# Nanobody mutations against a Sulfolobaceae Sm domain

The target was an Sm domain-containing protein from the archaeal family Sulfolobaceae.

Target sequence: MSDAKIVLENLLDKSILIIVRWDIRIKGTLKGFDNHLNVLLTDAEEIIDETKSRKLGTIVIRGDSITYIYAVE

The site combined a helix near the target's N-terminus with several strands and the C-terminal tail. The binder was a 122-residue nanobody.

Starting design: QVQLVESGGGSVQAGGSLRLSCAASGSISSFNLMGWYRQAPGKQRELVAAILSDGFTLYADFVKGRFTISRDNAKNTVYLQMNSLKPEDTAVYYCKAQKGLIPRGGTIVDYWGQGTQVTVSS

Co-folded model of the target and the binder:
Amino acid sequence: MSDAKIVLENLLDKSILIIVRWDIRIKGTLKGFDNHLNVLLTDAEEIIDETKSRKLGTIVIRGDSITYIYAVE
Amino acid sequence: QVQLVESGGGSVQAGGSLRLSCAASGSISSFNLMGWYRQAPGKQRELVAAILSDGFTLYADFVKGRFTISRDNAKNTVYLQMNSLKPEDTAVYYCKAQKGLIPRGGTIVDYWGQGTQVTVSS
């Protein structure tokens, strides 16, 4: 199992912040991932700026679009 | 290695303000997520606010516009301006630096400060 998959396994059911290509920021609860690091988020929202966000619900983010993942609890 | 030192805590009356500072030493990159967490006695540590070097910010719902996180990249320092303080804001406030996960490899690494006490009297 790659280091990234080990980290994601430990983040299941936790709140994470994902930086997606073109500096899109998505916060949500990690519910699953696959061998290509595609990730399933629930209660996801796009953080647009300090005061503005957009609710996305349940989404999948393609692994090849992810730049960074942070644990925010 | 990263070392974080918090300062600016203290006692204030409800409605008052405090400004916390977190000075970082060591190797901090623009991709570290810097943040403030708090822990009241008998409670779990919880996120207050987080910031990236590009100005991205994230706030917990209980902040409701009362706190502002900011970052001075030249000084490697993160600030938390706390306004309209309430007794329920009483806690030890911790600074955290997090090196995020890059999908191709690596791991998440957290560095924590020792904390600074904030006490808000009614």
């Amino acid at each position: 199992m790659s280091d990234a998959k080990i980290v994601l396994e430990n983040l299941l059911d936790k709140s994470i912040l994902i930086i997606v290509r073109w500096d899109i920021r998505i916060k949500g609860t990690l519910k699953g991932f696959d061998n290509h690091l595609n990730v399933l988020l629930t209660d996801a929202e796009e953080i647009i700026d300090e005061t503005k966000s957009r609710k996305l619900g349940t989404i999948v983010i393609r692994g090849d679009s992810i730049t960074y993942i942070y644990a925010v609890e | 290695q990263v070392q974080l030192v918090e300062s600016g805590g203290g006692s204030v009356q409800a409605g008052g303000s405090l400004r916390l500072s977190c000075a970082a030493s060591g190797s901090i990159s623009s991709f570290n997520l810097m943040g403030w967490y708090r822990q009241a006695p008998g409670k779990q540590r919880e996120l207050v606010a987080a910031i990236l070097s590009d100005g991205f910010t994230l706030y917990a719902d209980f902040v409701k516009g009362r706190f502002t996180i900011s970052r001075d990249n030249a000084k490697n320092t993160v600030y938390l301006q706390m306004n309209s303080l309430k007794p329920e804001d009483t806690a030890v406030y911790y600074c955290k630096a997090q090196k995020g996960l890059i999908p191709r490899g690596g791991t998440i690494v957290d560095y924590w400060g020792q904390g600074t006490q904030v006490t808000v009297s009614s």

Residues are numbered sequentially along each chain, with no antibody numbering scheme. The target's helix presented A4 and V7, while its strands and loops offered nonpolar and aromatic side chains (L17, I47, I66, Y68, I69, Y70, V72) alongside charged ones (R25, K27, E50, E73).

Every structure and outcome here was computed rather than measured, from how a structure predictor judged the interface. Each trial mutated the incumbent, the best design up to that point, and was compared with it.

## Polar contacts of the CDRs and their flanks

Trial 1 tested Q98L, and the predicted verdict was a severely impaired binder. In CDR3, Q98 had packed against the target's Y70 and A71 and hydrogen-bonded to the backbone of A71. The leucine variant could not be placed on the target with confidence. Leucine is similar in size but has no amide, so the missing hydrogen bond was a likely cause.

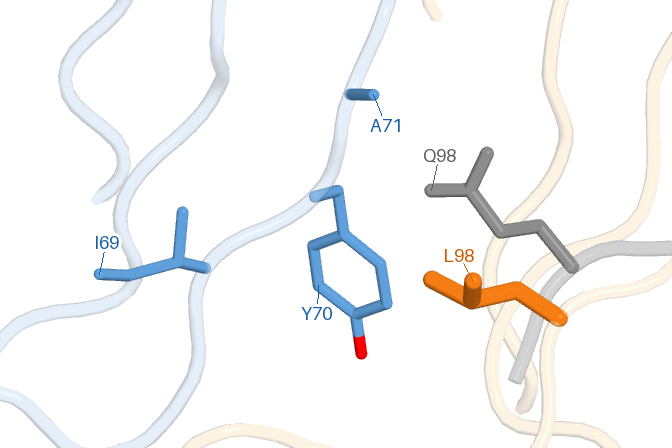
Q98L beside the target's I69, Y70 and A71, with the old side chain gray, the new one orange and target residues blue. In every panel, a dashed line is a polar contact in that particular model; the discussion ignores those that don't recur across predictions.

For D54Q in trial 2, the predicted outcome was a large loss of affinity. D54, in CDR2, had formed a salt bridge with the target's R25, and with glutamine no reliable binding mode emerged. Glutamine is neutral and longer than aspartate, suggesting that this spot depended on a negative charge, a short reach or both.

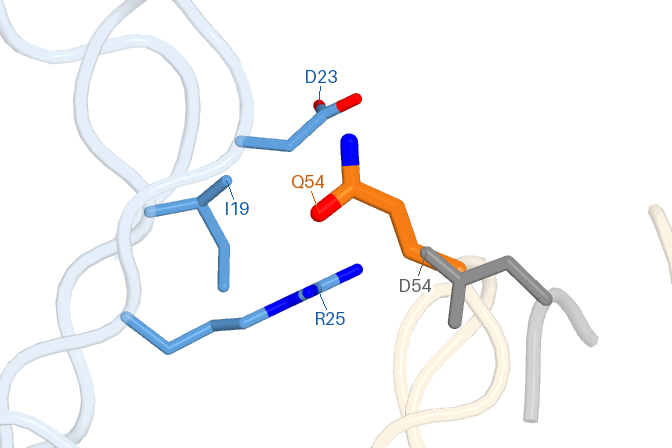
D54Q near the target's I19, D23 and R25, with the variant laid onto the earlier design's pose.

Relative to the incumbent, Y59R+Q98T in trial 3 was predicted to make a far poorer binder. The binder's Y59, at the end of CDR2, had packed against and hydrogen-bonded to the target's E50. Arginine might seem a natural partner for glutamate, but the modelled complex was too uncertain to interpret. Threonine was plausibly too short to replace Q98's bond to the target's A71, although the blame could not be divided between the mutations. The starting design remained the incumbent.

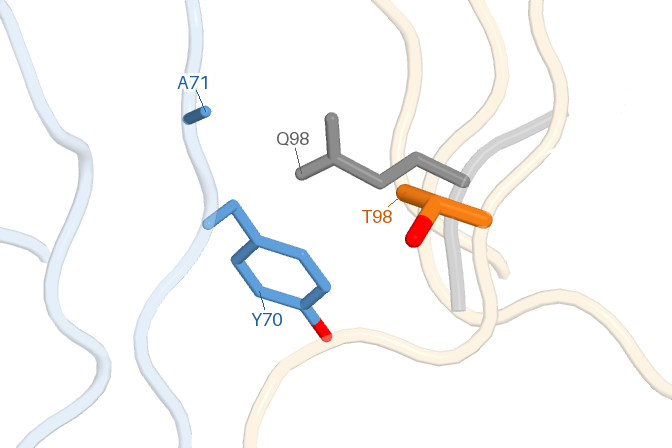
Q98T beside the target's Y70 and A71.

## CDR3 along the helix and the neighboring strand

Trial 4 introduced I108M, and the computed verdict was an improved binder. In CDR3, I108 had packed against the target's V7 alone, whereas methionine also reached L11 and Y70. Its longer, flexible side chain probably filled the nonpolar space between helix and strand more fully. The gain came even though the binder's D54 now lay near the target's like-charged D23, and I108M was carried forward.

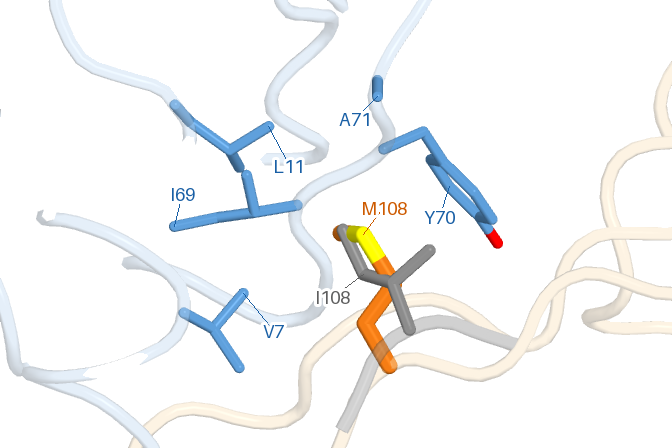
I108M among the target's V7, L11, I69, Y70 and A71.

With P103F in trial 5, a loss of affinity was predicted. The CDR3 proline had rested on the target's I66. Phenylalanine kept that contact and added the target's L37 and G63 and a backbone hydrogen bond with T67, while the binder's M108 reached the target's I69. These richer contacts did not explain the decline. One possibility was that proline's ring had held the loop in a favorable shape.

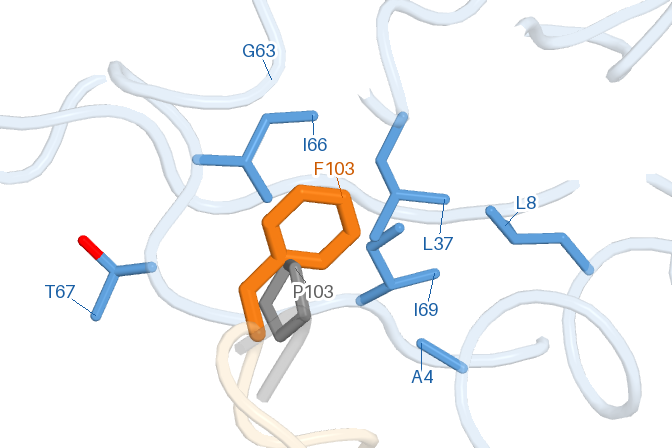
P103F with nearby target residues, including L37, G63, I66 and T67.

Compared with the incumbent, R104H in trial 6 gave an equivalent binder in the prediction. R104, in CDR3, had made no consistent contact with the target, and histidine only grazed its L37, so the position seemed peripheral. The binder's D54 was no longer close to the target's D23, with no evident benefit. The mutation was not kept.

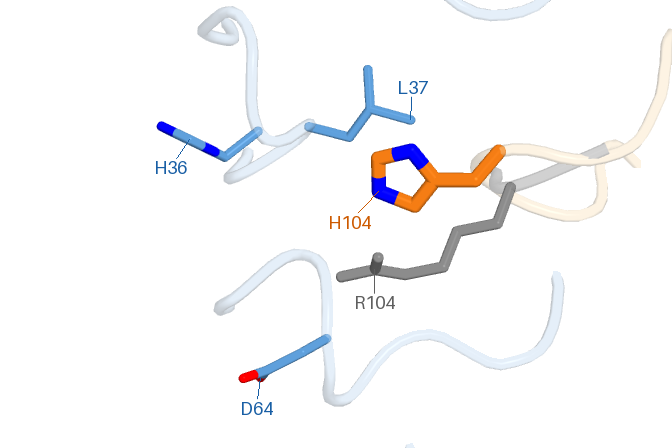
R104H near the target's H36, L37 and D64.

Trial 7 paired F31Y+I102E, and the predicted verdict was a stronger binder. In CDR1, tyrosine preserved F31's packing on the target's Y68 and its backbone hydrogen bond to Y70. In CDR3, glutamate packed on Y68 as isoleucine had and added a hydrogen bond to it, a sensible pairing for a carboxylate and a tyrosine. The close approach of the binder's D54 to the target's D23 also disappeared. Neither mutation could be credited alone, and both joined I108M in the incumbent.

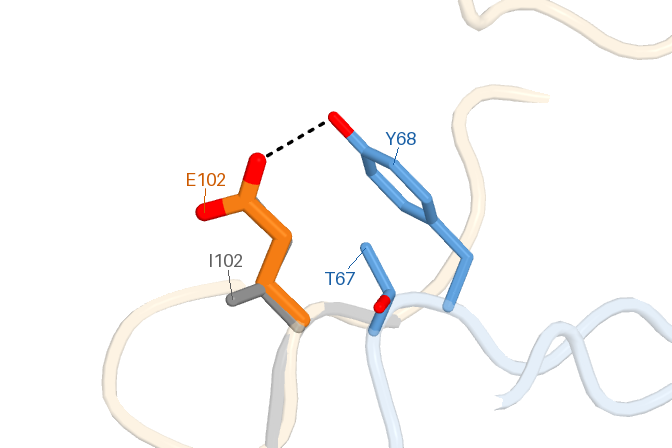
I102E beside the target's T67 and Y68.

For P103D in trial 8, the prediction was reduced affinity. Aspartate gave up proline's packing on the target's I66, and the binder's E102 lost its hydrogen bond to the target's Y68. Like phenylalanine, aspartate gained a backbone hydrogen bond with the target's T67 and still fell short. Two such different replacements faring worse strengthened the inference that proline's constraint on the loop mattered.

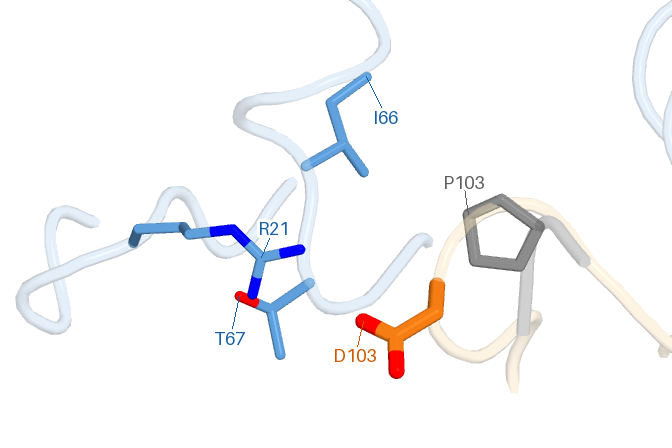
P103D near the target's R21, I66 and T67, with the old binder laid onto the new pose.

## The CDR2 patch and the loops around Y68

Against the incumbent, L58E in trial 9 was predicted to bind much more weakly. L58, by CDR2, had packed on the target's K27 and V72, and the glutamate variant yielded no trustworthy complex. A nearby lysine did not guarantee a useful salt bridge. Lysine's long stem is nonpolar, and placing a carboxylate against it and a valine probably cost too much in lost contact with water.

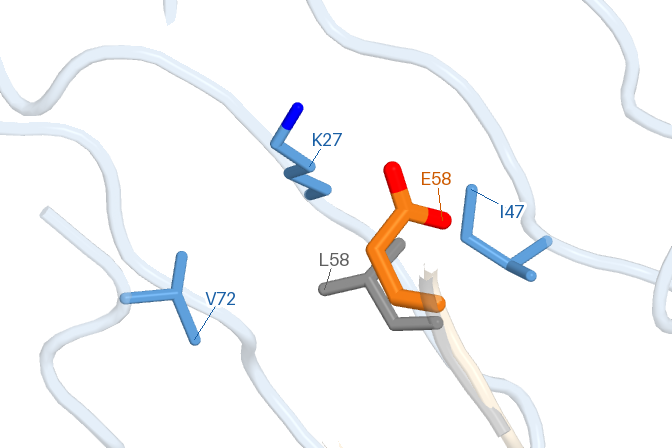
L58E near the target's K27, I47 and V72, with the variant laid onto the earlier design's pose.

Trial 10 made G106A, and the modelled verdict was a better binder. This CDR3 glycine had only brushed the target's D3, and alanine had no persistent target contact. The binder's E102 lost its hydrogen bond to the target's Y68, and M108 lost its packing on the target's L11, so contacts did not account for the gain. Alanine allows fewer backbone conformations than glycine and may have steadied the loop. G106A joined the incumbent.

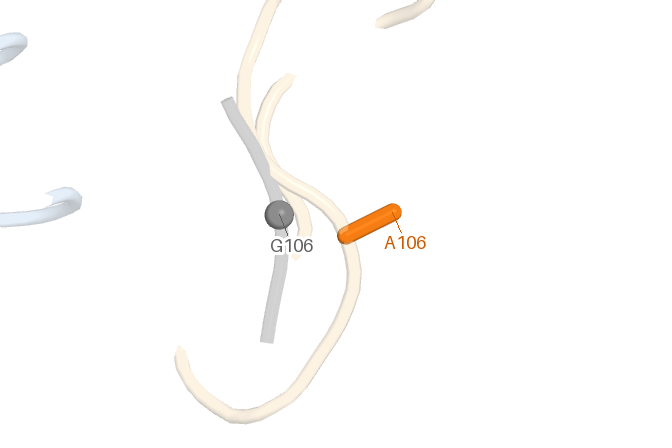
G106A, with no target residue close enough to be drawn.

For Y31R+L58V in trial 11, essentially no change in affinity was predicted. Arginine maintained the binder's packing on the target's Y68 and the backbone hydrogen bond to Y70, which needs no particular side chain. The shorter valine lost the target's V72 and only skimmed K27. Unless the two effects offset each other, this suggested that glutamate's charge had been the main trouble at binder position 58, more than lost packing. Neither mutation was retained.

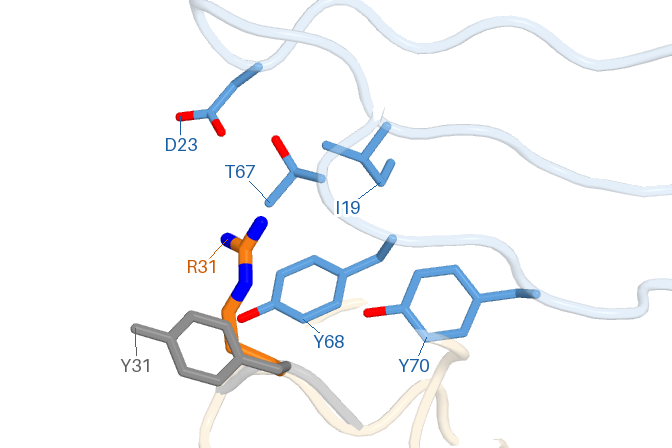
Y31R with the target's I19, D23, T67, Y68 and Y70.

Relative to the incumbent, G100V+E102F in trial 12 made a far weaker predicted binder. In CDR3, G100 had lain lightly against the target's Y68, I69 and Y70, while valine grazed only I69. Phenylalanine scarcely met the target's Y68, on which glutamate had packed. The binder's Y31, F56 and Q98 lost their packing on the target's Y68, L17 and Y70, respectively, while its N32 and Y37 found new contacts with the target's Y70 and V72. The added bulk seemed to have shifted the interface, though either mutation could have been responsible.

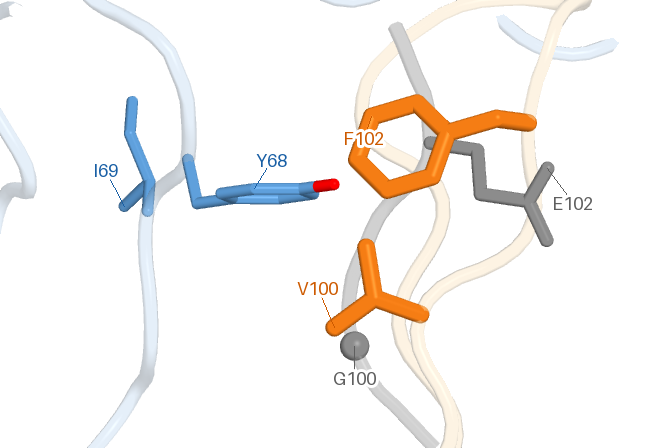
G100V+E102F beside the target's Y68 and I69, with the old binder laid onto the new pose.

Trial 13 tested F56Y, and the computed verdict was a comparable binder. In CDR2, F56 had packed on the target's L17, R25 and I47. Tyrosine kept the latter two and lost L17, while the binder's framework residue Y37 gained a hydrogen bond to the backbone of the target's E73. Either aromatic ring appeared to suit this patch, and the incumbent kept phenylalanine.

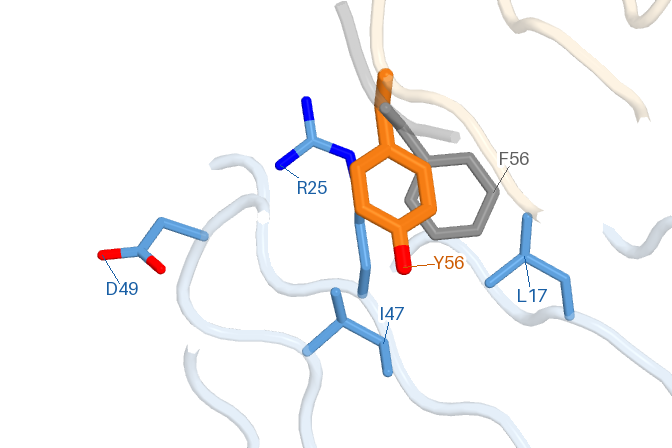
F56Y among the target's L17, R25, I47 and D49.

## Side chains facing the helix and Y70

For T107I in trial 14, the predicted outcome was a steep drop in affinity. This CDR3 threonine had made glancing contact with the target's D3 and V7, whereas isoleucine packed on D3 alone. Pressing a larger, nonpolar group against a charged residue may have been unfavorable, but so small a change in contacts did not explain the size of the loss.

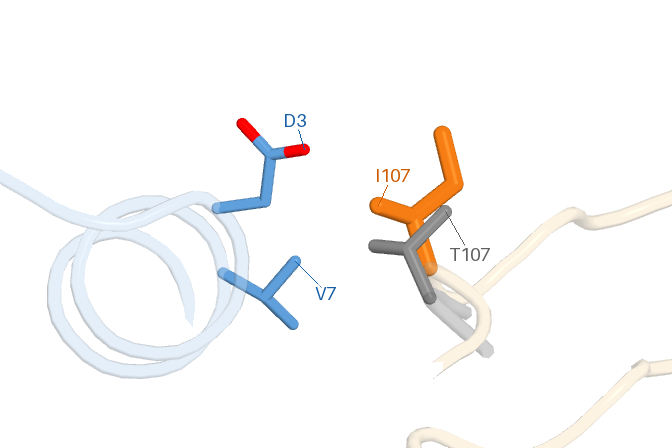
T107I beside the target's D3 and V7.

Compared with the incumbent, L101I in trial 15 was predicted to be a much poorer binder. Both versions of this CDR3 residue packed on the target's A4, V7, L8 and I69 and made a backbone hydrogen bond with I69. The variant even restored the bond from the binder's E102 to the target's Y68 and added packing of its T107 on the target's D3. The contacts therefore gave no clear reason. Isoleucine branches closer to the backbone than leucine, which may have strained the fit.

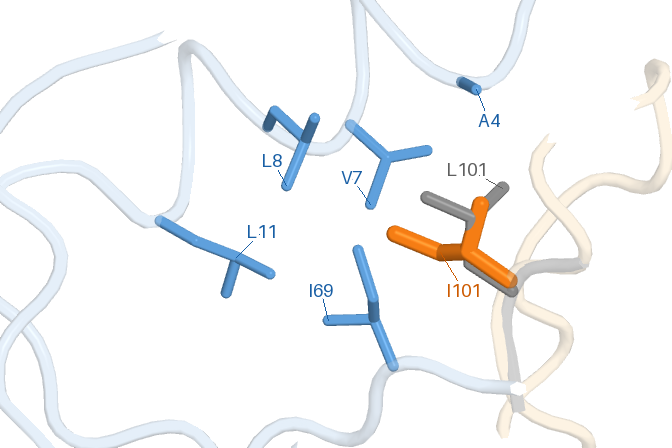
L101I among the target's A4, V7, L8, L11 and I69.

Trial 16 introduced L33I, and the predicted verdict was a badly impaired binder. This CDR1 position still packed on the target's Y70, but its surroundings rearranged. The binder's Y31, F56 and L58 lost the target's Y68, L17 and V72, respectively, while its N32, Y37 and F56 picked up the target's Y70, V72 and D49. The altered branching probably changed how the nanobody sat on the strand.

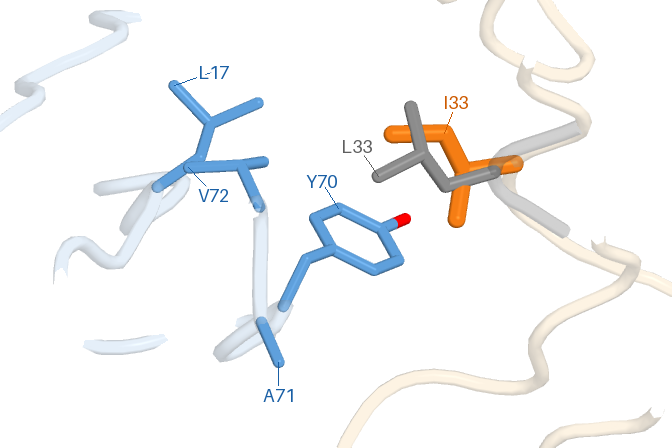
L33I near the target's L17, Y70, A71 and V72.

## The whole interface

The best design was the incumbent from trial 10, carrying F31Y+I102E+G106A+I108M. It was predicted to bind far better than the starting design, with a confidently modelled interface.

Final design: QVQLVESGGGSVQAGGSLRLSCAASGSISSYNLMGWYRQAPGKQRELVAAILSDGFTLYADFVKGRFTISRDNAKNTVYLQMNSLKPEDTAVYYCKAQKGLEPRGATMVDYWGQGTQVTVSS

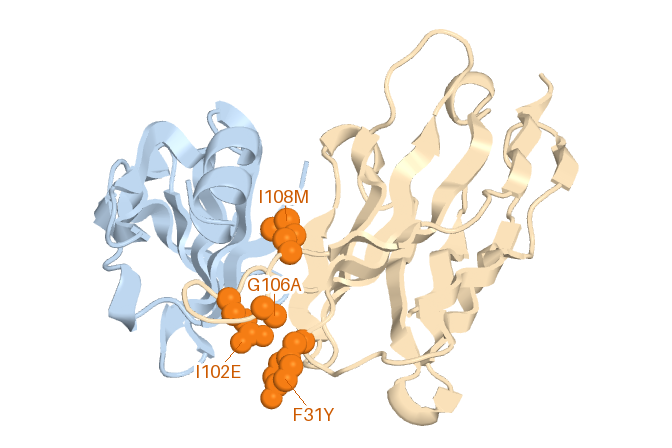
The final complex, with the target pale blue, the binder pale orange and the side chains that differ from the start shown as orange spheres.

The predictions favored a binder that gripped the target's strand around Y68 to A71 and the adjacent helix. On the binder, that meant leucine at 101 between helix and strand, methionine at 108 against the target's V7 and Y70, leucine at 33 on Y70, and glutamine at 98 bonding to the A71 backbone. CDR3 did best with proline at 103 and alanine at 106. Y31 and E102 were favored as a pair on the target's Y68, although E102's hydrogen bond did not persist.

Around CDR2, the predictions favored aspartate at 54 opposite the target's R25, an aromatic ring at 56 and a nonpolar side chain at 58. Binder positions 31 and 104 appeared more tolerant. The changes to avoid were removing the charge at 54 or the amide at 98, putting glutamate at 58, replacing proline 103, enlarging 100 and 102 together, and introducing isoleucine at 33, 101 or 107.